# Reading the interface of a minibinder against an Asp23/Gls24 family protein

Target, an Asp23/Gls24 family envelope stress response protein from Bacillaceae: MKVAVRLKKRSDVASLTLITITMMCLHEHEEIVLPDTSIDILFERNECCTIFLKMTMKYGADILNVCERLQKHIKEEIETMTNFTVDHVNITVQNVVYRKNA

Starting design, an 81-residue minibinder: SPFDLERAIRRVRRLEEFLRRADVDPAERRAFRVLRRDLRRWRDEARRRRRRGEPPAFSREEVIEKFSELLAVVLRALLRQ

Predicted complex (target, then binder):
Amino acid sequence: MKVAVRLKKRSDVASLTLITITMMCLHEHEEIVLPDTSIDILFERNECCTIFLKMTMKYGADILNVCERLQKHIKEEIETMTNFTVDHVNITVQNVVYRKNA
Amino acid sequence: SPFDLERAIRRVRRLEEFLRRADVDPAERRAFRVLRRDLRRWRDEARRRRRRGEPPAFSREEVIEKFSELLAVVLRALLRQ
């Protein structure tokens, strides 16, 4: 996701918070091409949310393993840092690229 | 539970830990530190007023705006990676 966001209102604070936490988790996984990431959030009742993640991975990554670790990581961080419960983290790997030093 | 200053400070600590490990431009790191300091001063003042039975010094809106500024710094740093 390419986000150049400057919030001057609180209307999007929940979104910005969840996006930031998700990006922090993604950053810790070197297999992911971070600038190509897209994050969408579905807010549900009772402070429950679903994260929709579209991302590009580096060639040679163990895609299933990385996605499973990331789903767990994102859920744990969001539930630790916020009052939201994460129902699902839905991951779509849109592309796989060769990036030697990215 | 509504957004509050104590919760904001807990989030700032986690964000700070992340930025310490990240390769962040010195200007961005400095901006983060200034915003962190401001939020901590606001928390300390809020705690003092609560002990004295006084009304809050800062509105929820003001805290949200300051925290949002800090989140923007973190996002910019992440997008440069």

The target site was mostly helical. It offered nonpolar side chains, including Val13, Leu16, Met23, Met24 and Met81, alongside polar ones such as Thr20, His27, Glu28, Glu77 and Asn83. The binder faced it with helices 1 and 3.

Every structure and outcome here was computed, and none was measured in a lab. Each step edited the best design so far, called the reference, and only improvements were carried forward.

## 1. Phe67→Leu

The bottom line on Phe67→Leu was poorer predicted binding. This helix 3 ring had only grazed target Thr17, yet with leucine the binder could not be placed reliably. So light a contact did not explain the loss.

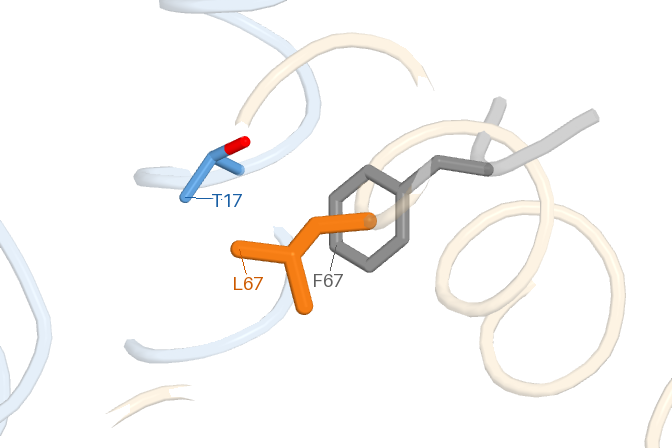
Phe67→Leu near target Thr17, with the old side chain gray, the new one orange and the target blue. The close-ups each come from a single predicted structure, whose polar contacts are dashed; some don't hold up in repeat predictions, and the text doesn't count them.

## 2. Phe18→His

Against the reference, Phe18→His likely tied on predicted binding. On helix 1, phenylalanine had rested against target Met24 and His27. Histidine kept Met24 and hydrogen-bonded to target Glu28, perhaps an even trade. Phe18 stayed.

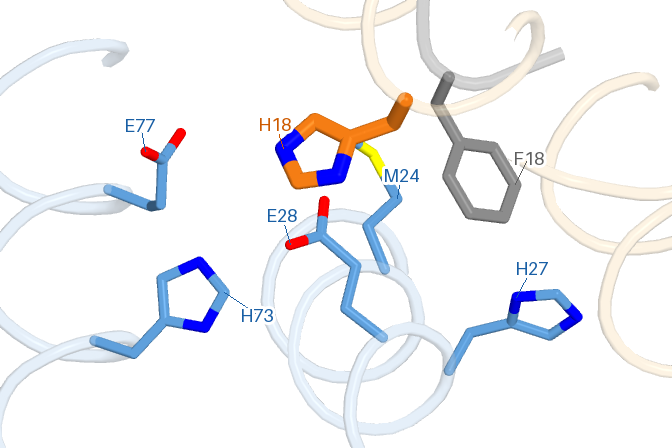
Phe18→His with target Met24, His27 and Glu28.

## 3. Leu75→Phe

Leu75→Phe in the binder was predicted to weaken binding. This helix 3 leucine had lain against target Leu16 and Thr20, and the variant had no dependable placement. A rigid ring may have been too large for the space.

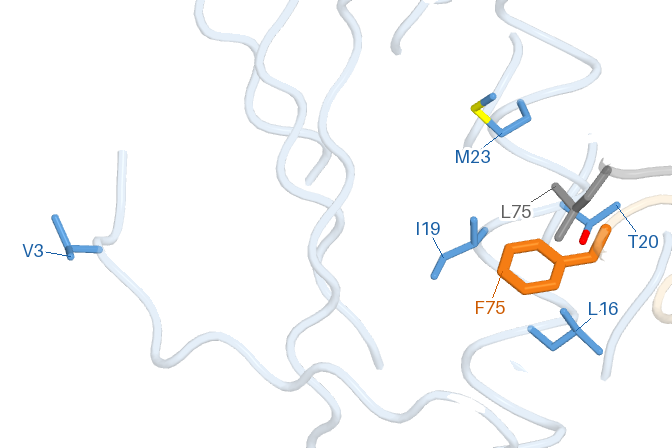
Leu75→Phe among target Leu16, Ile19, Thr20 and Met23.

## 4. Arg11→Leu

The model said Arg11→Leu greatly strengthened the interface. On helix 1, arginine had leaned on target Met81 and hydrogen-bonded to its backbone. Leucine kept only the packing, which suggested that a compact nonpolar side chain suited the methionine better than a flexible, charged one.

Elsewhere, binder Leu75 and Leu79 gained contact with target Met23, while binder Leu15 and Leu78 left target Met24 and Leu79 left target Val3. This design became the reference.

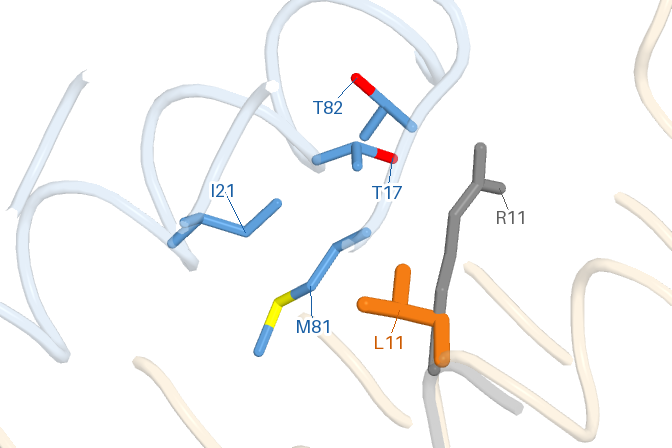
Arg11→Leu with target Thr17, Ile21, Met81 and Thr82.

## 5. Leu71→Gln

Leu71→Gln was a probable large impairment in modelled binding. From helix 3, leucine had spanned target Leu16, Thr17 and Thr20. Glutamine retained Leu16 and formed a hydrogen bond to Thr20. That bond apparently could not repay the lost packing and the cost of taking an amide out of water.

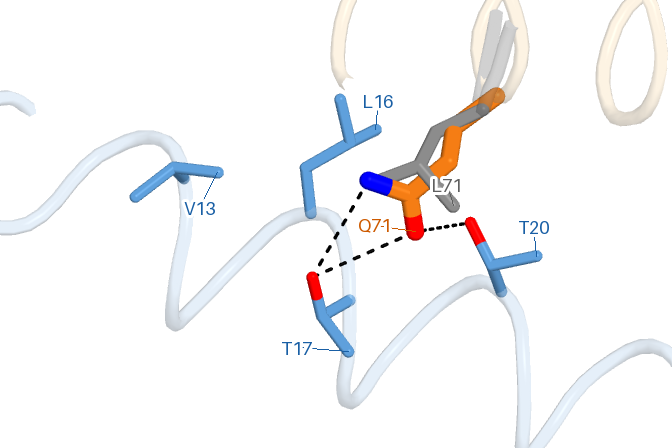
Leu71→Gln facing target Val13, Leu16, Thr17 and Thr20.

## 6. Leu11→Gln

The verdict on Leu11→Gln was much poorer predicted binding. Glutamine restored the hydrogen bond to the backbone of target Met81 but gave up leucine's packing there. Both arginine and glutamine made this bond and both fell far behind leucine, so nonpolar character seemed to matter more.

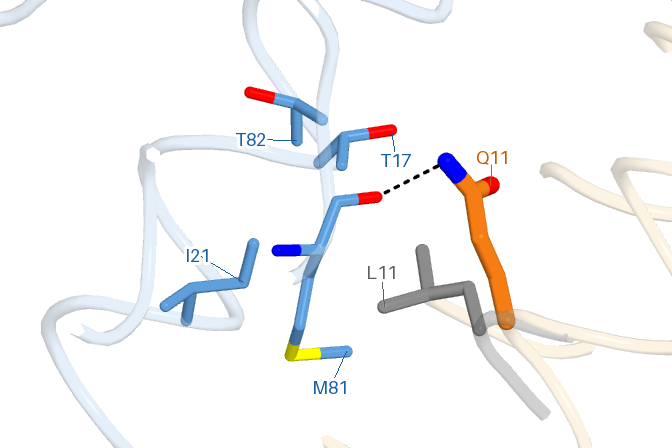
Leu11→Gln beside target Ile21, Met81 and Thr82.

## 7. Val74→Leu

Against the reference, Val74→Leu likely lost heavily on computed binding. The helix 3 valine had sat against target Thr20, and with leucine the binder's position became uncertain. Both residues are nonpolar, so length or branching was the more plausible cause.

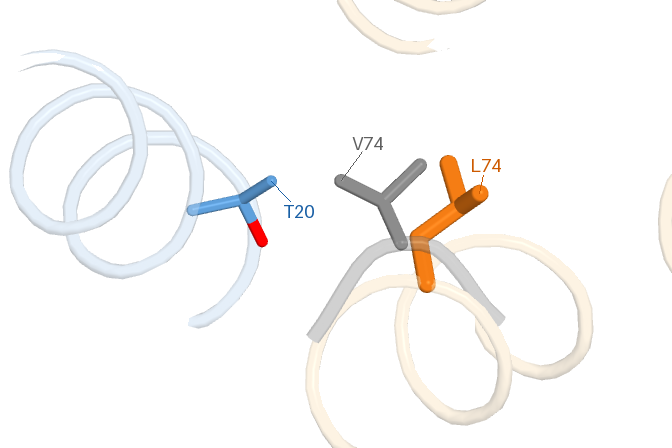
Val74→Leu opposite target Thr20.

## 8. Leu75→Tyr

Leu75→Tyr in the binder was expected to weaken binding sharply. In this reference, leucine nestled among target Leu16, Ile19, Thr20 and Met23. Tyrosine, like phenylalanine, yielded no trustworthy arrangement of the complex, again suggesting too little room for a ring.

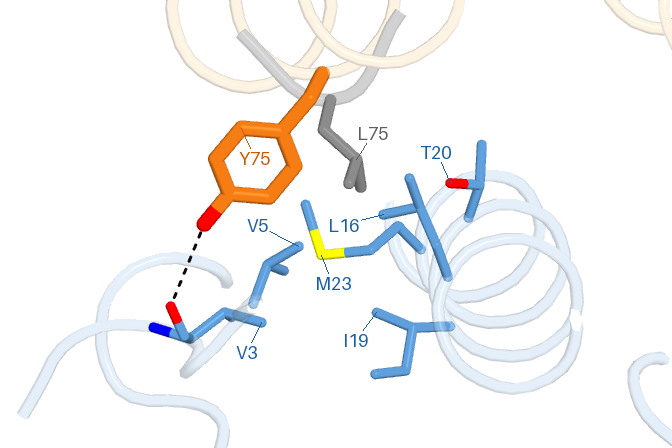
Leu75→Tyr among target Leu16, Ile19, Thr20 and Met23.

## 9. Ala8→Gln

The model said Ala8→Gln weakened the interface. Neither residue at this helix 1 position touched the target consistently. The binder's N-terminal end gained contacts with target Thr82, Asn83 and Phe84, while binder Phe18 lost target Met24 and binder Leu79 lost target Met23. The effect was presumably indirect.

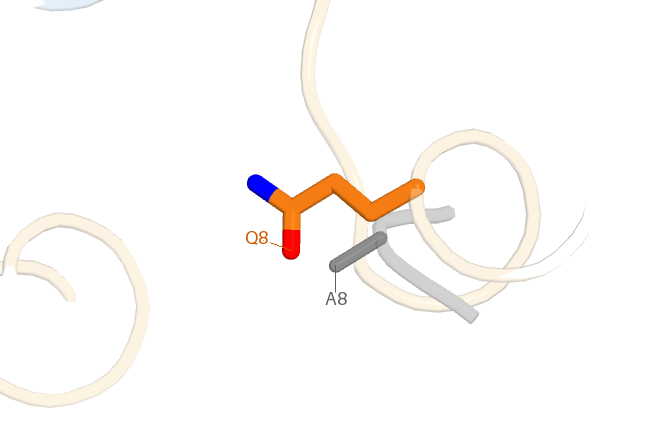
Ala8→Gln, with no target residue close enough to draw.

## 10. Leu78→Val

Leu78→Val was a probable impairment in predicted binding. Near the end of helix 3, both side chains met target Met23 and His27. The unchanged partners left the result unexplained, although the shorter valine may have fitted less snugly.

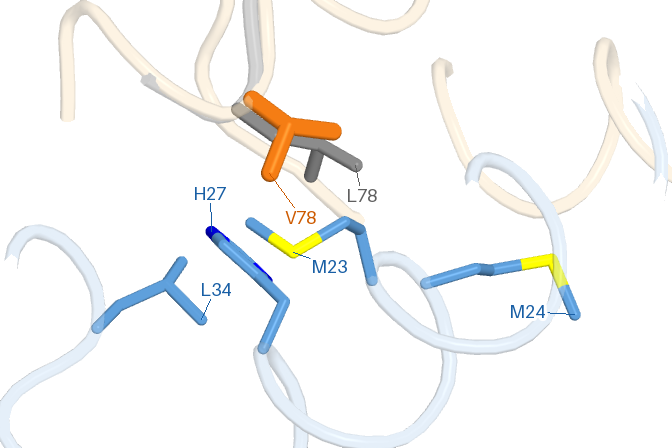
Leu78→Val with target Met23, Met24, His27 and Leu34.

## 11. Leu78→Trp

The bottom line on Leu78→Trp was far poorer modelled binding. Tryptophan kept target Met23 but exchanged His27 for Thr20 and Met24, and the binder shifted. Binder Phe18 lost target His27, binder Val74 lost target Thr20, and the salt bridge from binder Arg21 to target Glu28 broke. The bulky indole seemed to make room at the expense of other contacts.

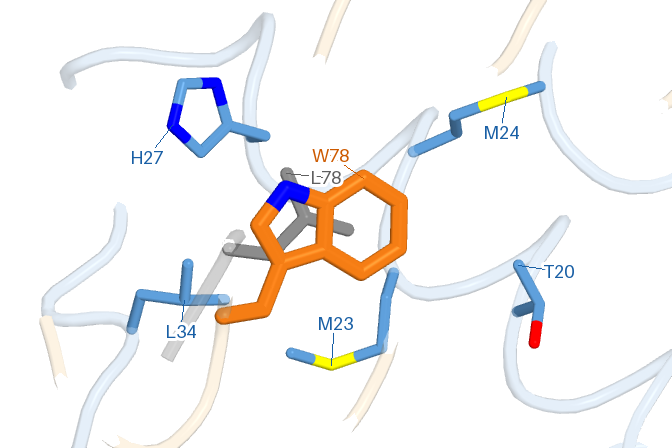
Leu78→Trp with target Thr20, Met23, Met24 and His27.

## 12. Arg21→Met

Against the reference, Arg21→Met likely lost on predicted binding. The helix 1 arginine had formed a salt bridge with target Glu28, whereas methionine found no lasting partner. Methionine is long but neutral, which pointed to charge as the useful feature.

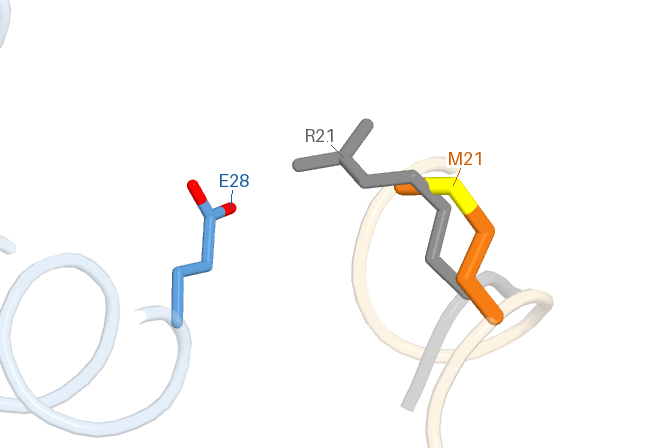
Arg21→Met near target Glu28.

## 13. Leu75→Phe

Leu75→Phe, now in the binder carrying Leu11, was predicted to weaken binding greatly. Leucine's contacts with target Leu16, Ile19, Thr20 and Met23 gave way to a complex that could not be modelled with confidence. The apparent mismatch with a ring held in both backgrounds.

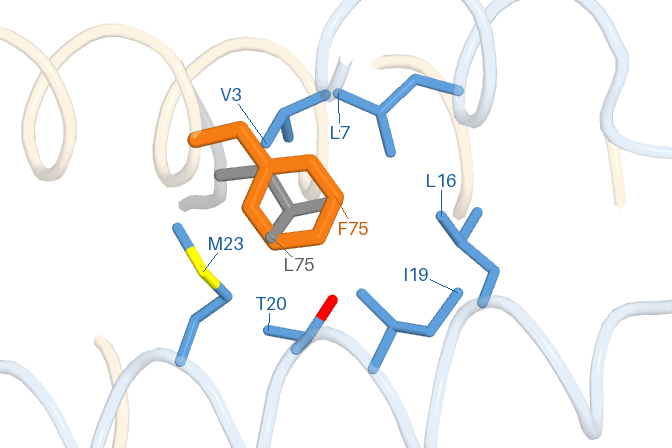
Leu75→Phe with target Leu7, Leu16, Ile19, Thr20 and Met23.

## 14. Phe18→His

The model said Phe18→His, now alongside binder Leu11, strengthened the interface. Phenylalanine had touched target Met24, His27 and Glu28. Histidine kept Met24 and Glu28 and added a hydrogen bond to the latter, while binder Leu15 gained contact with target Thr20.

An imidazole can both pack and donate a hydrogen bond, which plausibly suited this mixed surface. The same bond had accompanied a tie in step 2, however, so the benefit seemed to depend on the background. This design became the reference.

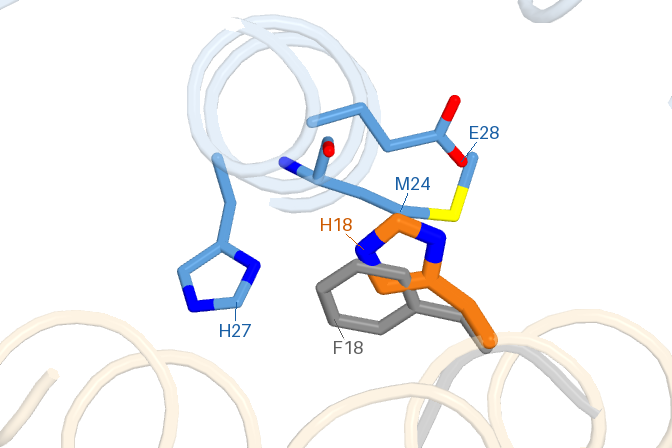
Phe18→His beside target Met24, His27 and Glu28.

## 15. Arg14→Leu

Arg14→Leu was a probable severe impairment in computed binding. The helix 1 arginine had lain against target Met81, and leucine left the binder without a reliable placement. Arg14 had also paired with target Glu28 and Glu77 in the starting design, so its charge or reach may have mattered. The exchange that helped at binder position 11 did not transfer one turn along the helix.

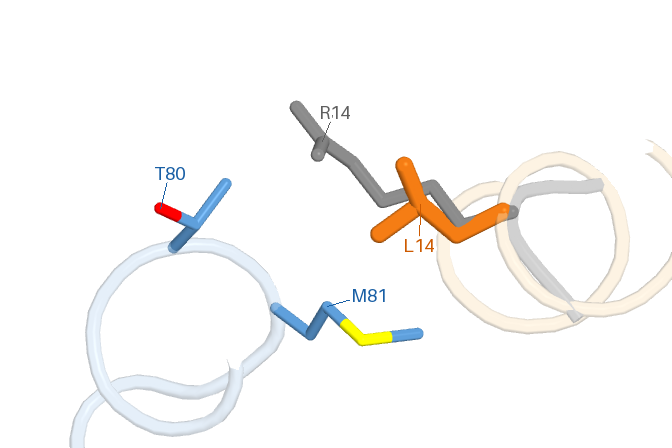
Arg14→Leu, laid onto the earlier design's pose, with target Thr80 and Met81.

## 16. Ala22→Arg

The verdict on Ala22→Arg was poorer predicted binding. On helix 1, alanine had merely brushed target His27, while arginine pressed against it and made a hydrogen bond. These added contacts did not account for the decline.

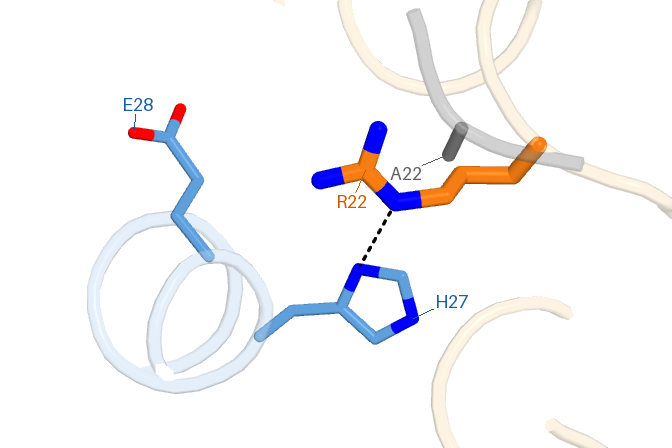
Ala22→Arg near target His27 and Glu28.

## 17. Arg40→Glu

Against the reference, Arg40→Glu likely won on predicted binding. Neither residue at this helix 2 position held a contact with the target, so contacts offered no explanation. Glutamate may have eased charge repulsion within the arginine-rich binder. The edit was kept.

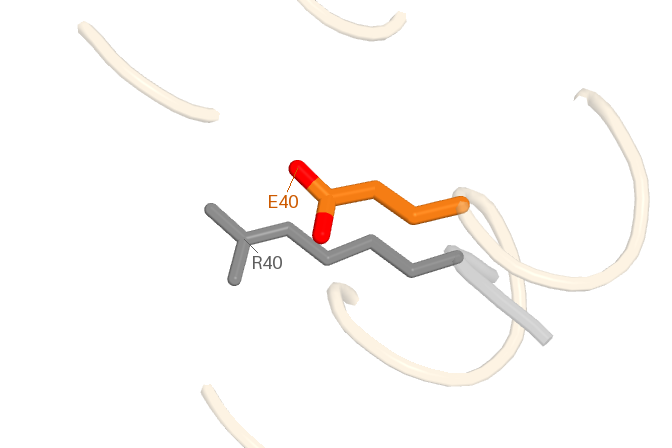
Arg40→Glu, with no target residue near enough to show.

## The best design and what the target wants

The best design carried Arg11→Leu + Phe18→His + Arg40→Glu. It was predicted to bind far better than the start, and its interface was modelled with confidence.

Final sequence: SPFDLERAIRLVRRLEEHLRRADVDPAERRAFRVLRRDLERWRDEARRRRRRGEPPAFSREEVIEKFSELLAVVLRALLRQ

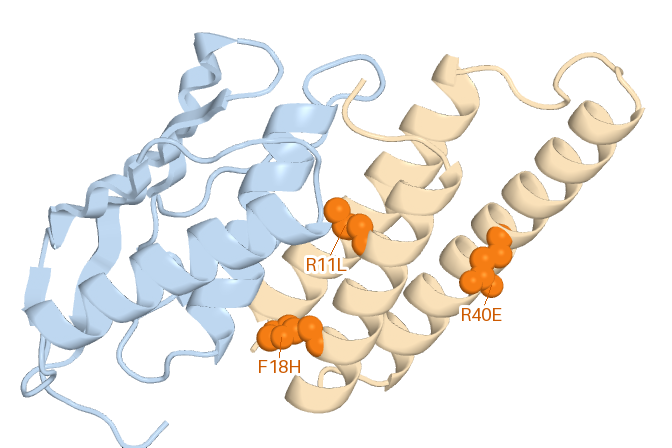
The final complex, with the target pale blue, the binder pale orange and the side chains that differ from the start as orange spheres.

On binder helix 3, the predictions favored nonpolar side chains of closely matched size: Leu71 across target Leu16, Thr17 and Thr20, Val74 on target Thr20, Leu75 on target Thr20 and Met23, and Leu78 on target Met23 and His27. They also favored keeping binder Phe67, which met target Val13 in the final complex.

On binder helix 1, they favored mixed chemistry: nonpolar Leu11 against target Ile21 and Met81, hydrogen-bonding His18 beside target His27 and Glu28, and positively charged Arg14 and Arg21 paired with target Glu77 and Glu28, respectively. Away from the interface, they preferred glutamate to arginine at binder position 40.

In the binder, the predictions argued against polar residues at 11 and 71, aromatic rings at 75, a longer side chain at 74, a smaller or much larger one at 78, neutral replacements at 14 and 21, and long polar replacements for Ala8 and Ala22. They did not reward trading well-fitted nonpolar packing for a hydrogen bond at 11 or 71.